# Swaps in a minibinder against an isoprenoid biosynthesis protein

Target, an Enterobacterales isoprenoid biosynthesis protein with an amidotransferase-like domain: MKPVGVLLCAKDFADKTEFQETYLVLLALKKYGIKTQCITLGDAQHDVIKGLFLSCENEEVHCVTESSFSAISEIISLKESVPESLSALILPGGFGAIQRLTTLETHGNDYTIDKELLTLAQEIYKQHKPLGFISQAGVLAPKLVDADVRVTLGTDVDRAELLDGIGAEHVSCPADDIVINLEMKIVSTPGKLSEKSDGEAAAGIDKLVRCVMEWIK

Starting minibinder, 88 residues: SKEAQEFFQYFSEVFIEQIKQGIALLKMYKKEYKEGKITKKEYKEKKQHIKDHYDMMYDLYKDLKEFVGNDSYDEEIDKLSKELFKLL

The two are predicted to dock like this:
């Protein structure tokens, strides 16, 4: 089975929320025995990758592969990613990731998305493969697909108005639940945006991964 | 919920294995440093990466534990955490 792609949005361990969301996705994929391709945004994320694997040079990568994240098959840059080689794409991402990948903060509704990310996600969608959005990454969905999409950023009114303004249908959703577009194969969850409990976010992320898993079977 | 308890159990078992792996890596890095195979700066950086990973995992453990109301892994995690910190 082709691996599920996971975008690594966290810049380093200082991006604690983004790191934890990515880790919960990877842990859920490992739990379900799903092979994973981690997709990096560039060399600055090397320390994030090392942290995920308890990295040492060659020996540390080997140790992590055998004991912690044996389901991870490959780490590849976004520029080198190949949509055809993936079974799905999951996009975790908090505010910092969105600032790095979009012009949303400066351009509002006319925002643009990093060209390589946009190309990868649009091709995944065009191939009828699942897309999962966690946390703030949900703002990417209306620009990635050519249809009205139901997406959640949780229960906050201001985030709902933001999403409506950029052309998606916001669906209010608790942190431990998901919002599904069955025919589009698009699923989203609030992640840690809820500010309530990391346990609720973990449950929502697990449901999202289960949803993606059912679609790639 | 049942699903939340099952996820917490899986997470906690993975965390335990990661602490054990961190301990093994710290022992290996200490030996490599004493043998001159890595610099003091490299040794300090490797220790910091293991500590940062542990801190992230421990924060998740505390939050998940509180969410599901299950403290059955506390004793083993505390024991392994103390061993890890002796090497940091």

The site includes the target's helical residues Q20, Y23, L24 and L27, a loop around L54, and a helix carrying D198 through R210. Binder helices 1 and 2 lie against it. All structures and outcomes here are computed predictions, plausible but untested by experiment. Each design is made from, and compared with, the best so far, called the incumbent.

## L25K+H53N+F67Y

Binder L25 grazes target L54 and C56, H53 hydrogen-bonds to the backbone of target G51, and F67 rests on target G199 and E200. Does L25K+H53N+F67Y make the predicted association less stable?

Yes, and the starting design stays. No reliable pose emerges. A charge beside nonpolar target L54 may be unwelcome, but no single swap can be blamed.

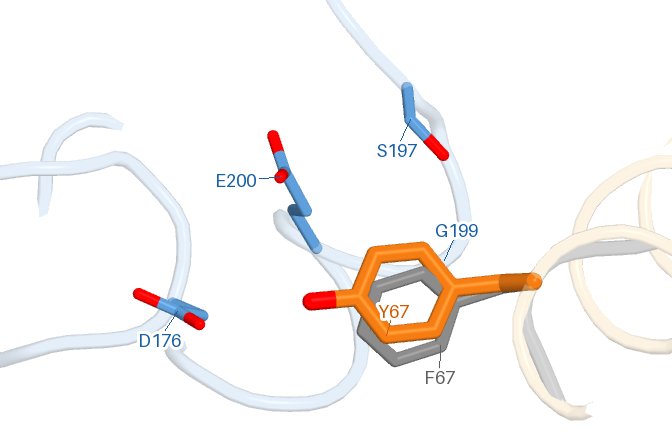
F67Y laid onto the incumbent's pose, with the old side chain gray, the new one orange, and target D176, G199 and E200 blue. Dashes in these pictures mark polar contacts in a single prediction; only those that persist from model to model count as bonds in the text.

## Q18S+K46G+M56V

Binder Q18 hydrogen-bonds to target Y23, K46 brushes target E57, and M56 nestles against target F19, Q20 and Y23. With Q18S+K46G+M56V, would the binder be expected to hold on more firmly?

No, less firmly, so the swaps are dropped. The binder's placement is uncertain. Serine and valine may fall short of target Y23, and glycine could loosen helix 2.

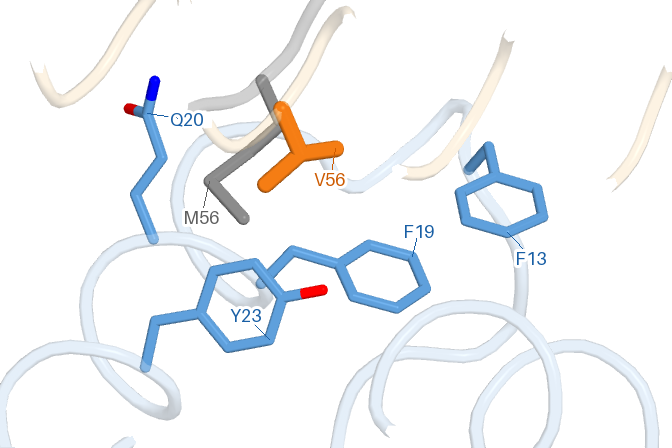
M56V with target F13, F19, Q20 and Y23.

## E3M+Y29F+K46R

At the margins, binder E3 skims target R210, Y29 target S55 and C56, and K46 target E57. Is the predicted effect of E3M+Y29F+K46R on affinity positive, negative, or null?

Roughly null, and the incumbent stays. M3 leans on target R210, while F29 and R46 make no lasting contact. The old side chains probably contribute little to the interface.

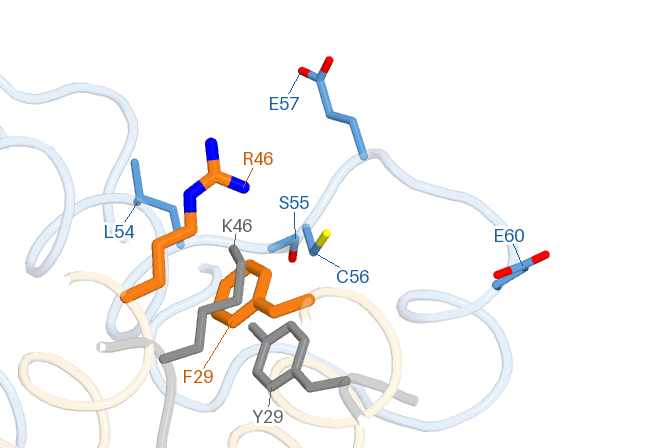
Y29F+K46R with target S55, C56 and E57.

## Y10R+V14A+F67L

On helix 1, Y10 covers target L27, K30 and K31, and V14 also meets target L27. On helix 2, F67 touches target G199 and E200. Does Y10R+V14A+F67L leave modelled binding increased, decreased, or unchanged?

Decreased, and nothing is kept. Without a dependable pose the cause is conjecture, but a charged arginine and a small alanine may leave target L27 poorly covered.

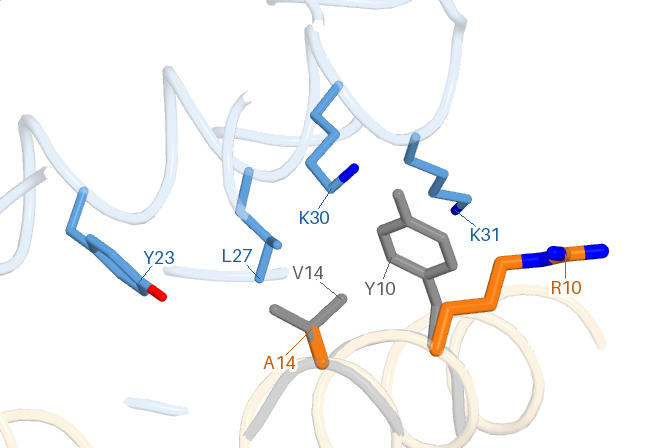
Y10R+V14A overlaid on the incumbent's pose, with target L27, K30 and K31.

## Y10W+H49R+M56E

Binder Y10 lies on target L27, H49 grazes target F13 and D47, and M56 meets target F19, Q20 and Y23. Does Y10W+H49R+M56E destabilize the modelled complex?

Yes, so the incumbent stands. No clear binding geometry is found. Glutamate plausibly pays to shed water beside the target's aromatic rings, and tryptophan may be too bulky.

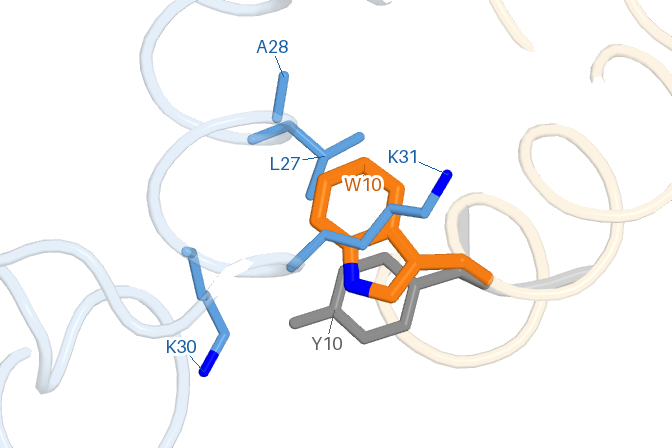
Y10W laid onto the incumbent's pose, with target L27, K30 and K31.

## M57W+L60Q+D63K

Along helix 2, M57 touches target Y23, L60 contacts target Q20 and L24, and D63 sits near the like charge of target D198. Would M57W+L60Q+D63K give a firmer predicted hold?

No, a weaker one, and the design is set aside. Its pose is unresolved. Lysine should relieve the repulsion, but a polar glutamine against target L24 or crowding by tryptophan may outweigh that.

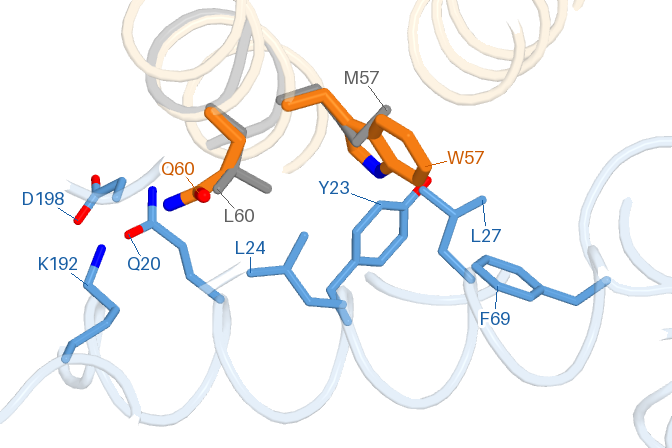
M57W+L60Q overlaid on the incumbent's pose, with target Q20, Y23 and L24.

## E3W+D52I+L60K

Binder E3 just reaches target R210, D52 rests on target F13, and L60 lies against target Q20 and L24. Is the computed effect of E3W+D52I+L60K on affinity positive, negative, or null?

Negative, leaving the incumbent in place. The new contacts are unknown. Both designs with a polar residue at binder position 60 lose, suggesting that target L24 prefers a hydrophobic partner.

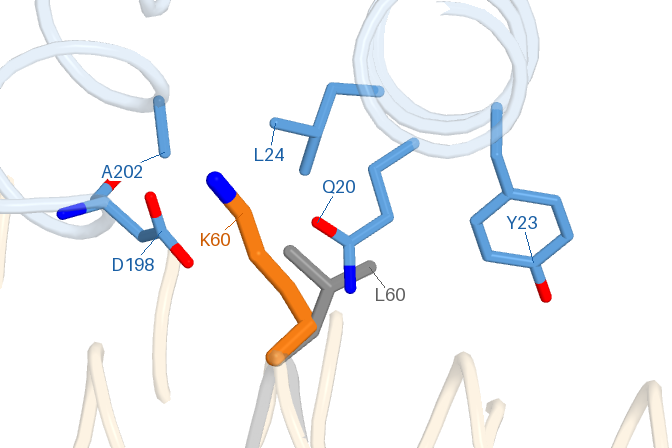
L60K laid onto the incumbent's pose, with target Q20, Y23 and L24.

## F7I+Y10R+D63N

Binder F7 sits against target L24, A28 and D206, Y10 against target L27, K30 and K31, and D63 beside target D198. Should predicted binding with F7I+Y10R+D63N be classed as increased, decreased, or unchanged?

Decreased, so these swaps are discarded. The binder finds no convincing placement. Stripping these rings from helix 1 probably costs more than neutralizing D63 could return.

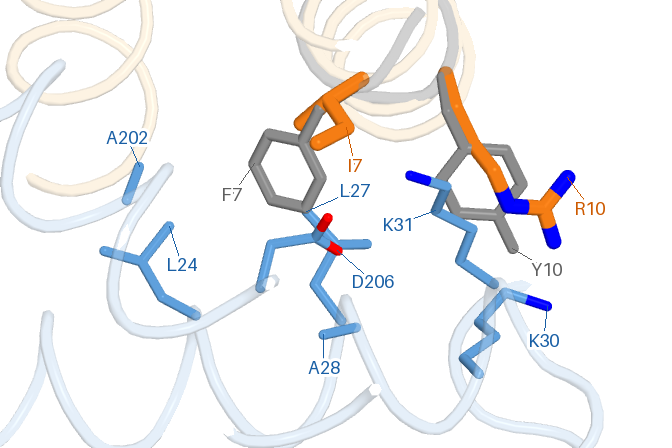
F7I+Y10R overlaid on the incumbent's pose, with target L24, L27, A28 and K31.

## F7L+H49Y+M56F

Binder F7 contacts target L24, A28 and D206, H49 skims target F13, and M56 adjoins target F19, Q20 and Y23. Does F7L+H49Y+M56F make the computed association less stable?

No, stability is about the same, and the incumbent remains. L7 shifts to target L27 and A202. Y49 and F56 both meet target F13, and F56 keeps methionine's packing partners. However, D59 loses its packing against target K16, as does L60 against target L24, so gains and losses may cancel.

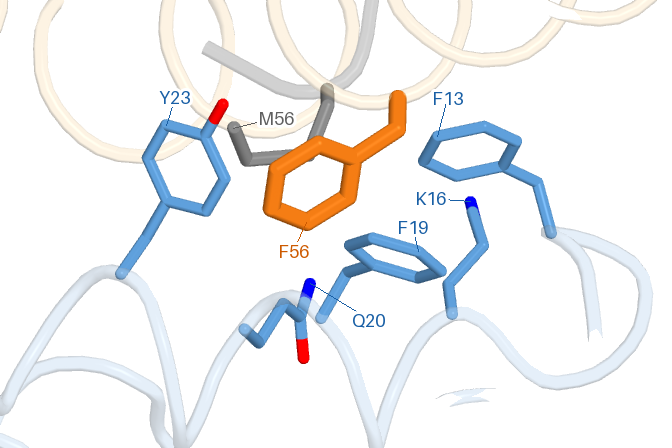
M56F with target F13, F19, Q20 and Y23.

## Y10W+L25H+M57F

Binder Y10 covers target L27, L25 brushes target L54 and C56, and M57 touches target Y23. Would the modelled binder grip more firmly with Y10W+L25H+M57F?

No, less firmly, and nothing carries forward. There is no trustworthy pose to explain why. Larger rings may fit poorly, though Y10W has company in both its losses.

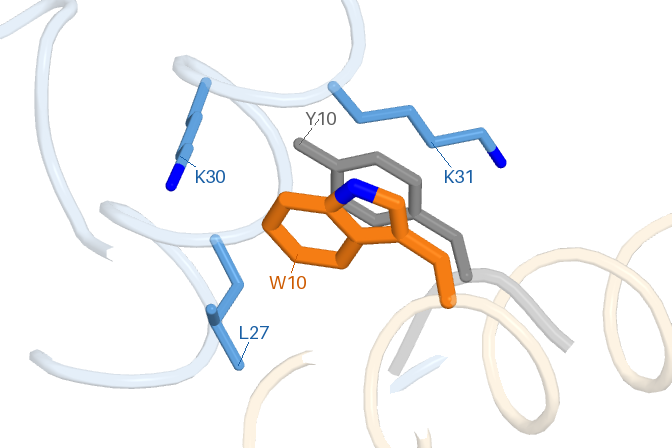
Y10W with target L27, K30 and K31.

## E3P+L64M+F67Y

Binder E3 grazes target R210, L64 touches target G199, and F67 rests on target G199 and E200. Is the predicted effect of E3P+L64M+F67Y on affinity positive, negative, or null?

Strongly positive, and this design becomes the incumbent. P3 settles against target R210, and M64 reaches target A202. Y67 keeps the old ring's partners, adds target A203 and hydrogen-bonds to target D176.

A hydroxyl suits that carboxylate, and proline is often tolerated near a helix's start. Yet F67Y also appears in a losing design, with L25K+H53N, so the credit belongs to the combination.

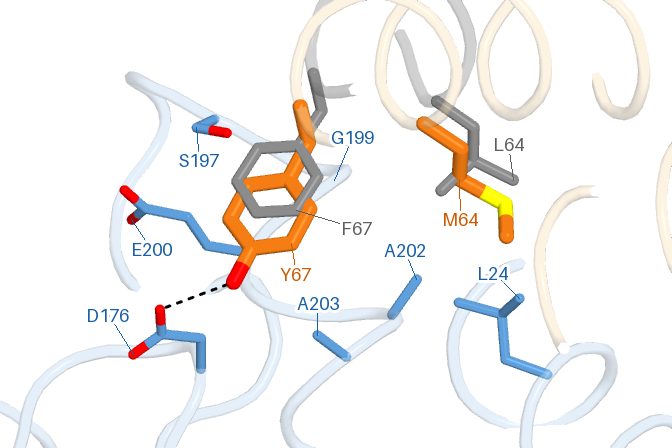
L64M+F67Y with target D176, G199, E200, A202 and A203.

## F7L+Y10E+M28K

Binder F7 now contacts target L24, L27, A28, A202 and D206. Y10 meets target L27 and K31, and M28 target N58 and V61. Does F7L+Y10E+M28K leave computed binding increased, decreased, or unchanged?

Decreased, so the incumbent holds. E10 forms a salt bridge with target K30, as does K28 with target E57. But L7 gives up target L24, position 28 loses its packing, and M56 slips off target Y23. Exposed salt bridges may not repay lost nonpolar contact.

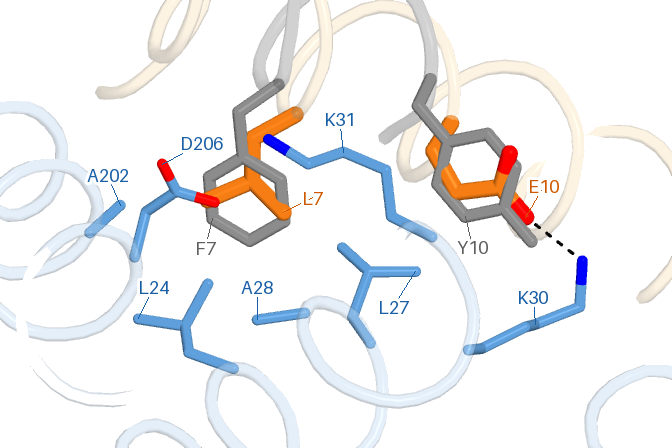
F7L+Y10E with target L24, L27, K30 and K31.

## Q21I+M57Q+M64F

Binder Q21 touches target V64, M57 target Y23, and M64 target A202. Does Q21I+M57Q+M64F make the predicted association less stable?

No, it becomes more stable, and this design takes over as incumbent. I21 spans target L54, S55 and V64, Q57 hydrogen-bonds to target Y23, and F64 covers target G199 and A202. Elsewhere, F11 gains target L24, and Q18 bonds to the backbone of target L54.

Isoleucine plausibly suits the loop's hydrophobic side chains, glutamine can partner a tyrosine hydroxyl, and small target residues leave room for a ring. Their separate contributions are unknown.

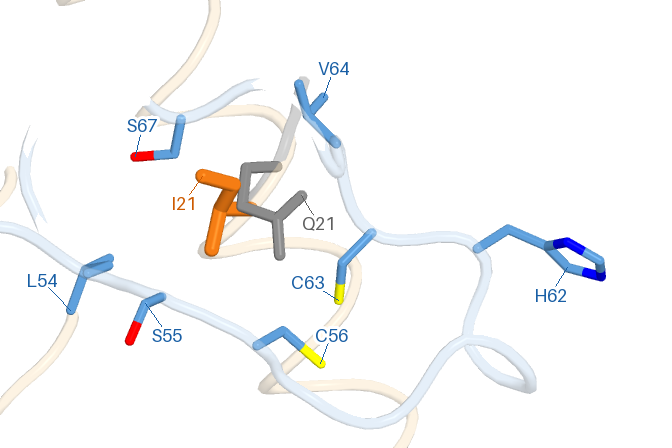
Q21I with target L54, S55 and V64.

## F7D+D52E+D63T

Binder F7 lies among target L24, L27, A28, A202 and D206, while D52 meets target F13 and D63 target D198. Would F7D+D52E+D63T be expected to tighten the hold?

No, it is predicted to be far weaker, and the swaps are dropped. No credible pose remains. F7D is the likeliest cause, since it puts a negative charge in a largely nonpolar patch beside acidic target D206.

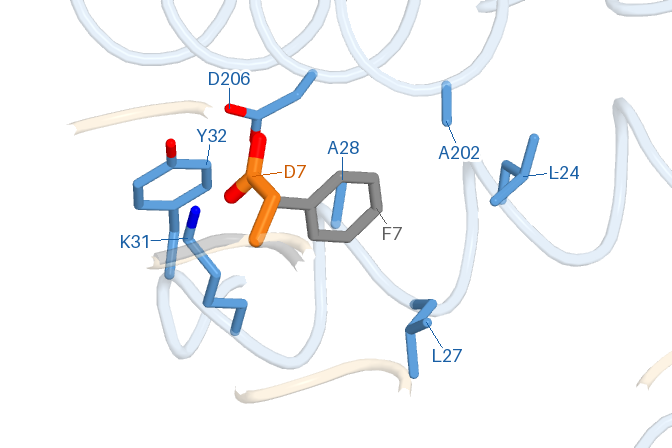
F7D laid onto the incumbent's pose, with target L24, L27, A202 and D206.

## P3Q+A24L+H53E

Binder P3 touches target R210, A24 meets target C63, and H53 now hydrogen-bonds to the backbone of target L52. Is the modelled effect of P3Q+A24L+H53E on affinity positive, negative, or null?

About null, so the incumbent is kept. Q3 still touches target R210, and binder L24 adds target V61. E53 stays against target L52 and L54 without the hydrogen bond, while H49 gains one to the backbone of target G51, perhaps compensating.

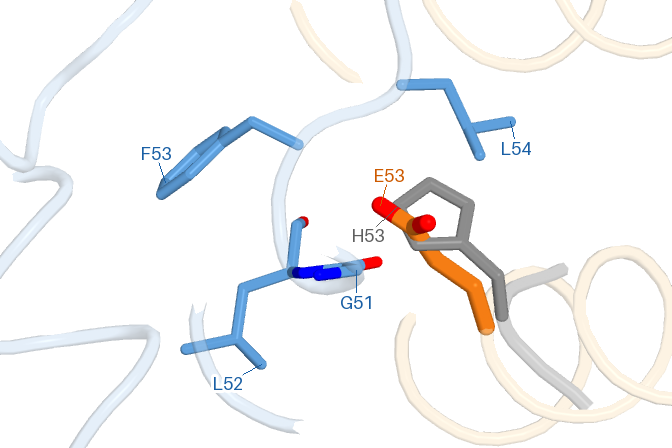
H53E with target G51, L52, F53 and L54.

## What this target wants

The best design carries E3P+Q21I+M57Q+L64F+F67Y relative to the start, and is predicted to bind far better, with a confidently modelled interface.

Its sequence: SKPAQEFFQYFSEVFIEQIKIGIALLKMYKKEYKEGKITKKEYKEKKQHIKDHYDMQYDLYKDFKEYVGNDSYDEEIDKLSKELFKLL

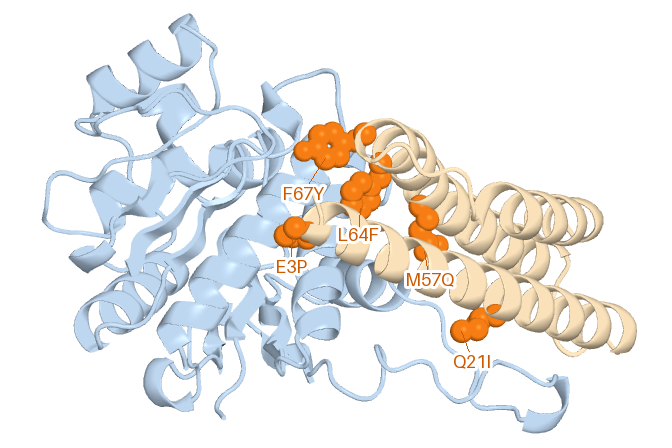
The final complex, with the target pale blue, the binder pale orange, and side chains that differ from the start as orange spheres.

The predictions favor a hydrophobic center: binder F7, Y10, F11 and V14 over the target's L24 and L27 patch, with binder M56 and L60 beside target Q20. Leucine at 7 and phenylalanine at 56 are tolerated in one combination.

Around that center, they favor nonpolar I21 at the target's L54 loop, a ring at 64 over target G199 and A202, and hydrogen-bonding side chains at 57 and 67 for target Y23 and D176. Binder positions 3 and 29 seem permissive.

Because swaps always come in groups, the cautions are inferences: avoid charges at binder positions 7, 10 and 56, polar residues at 60, bulky rings at 57, and trading nonpolar packing for salt bridges.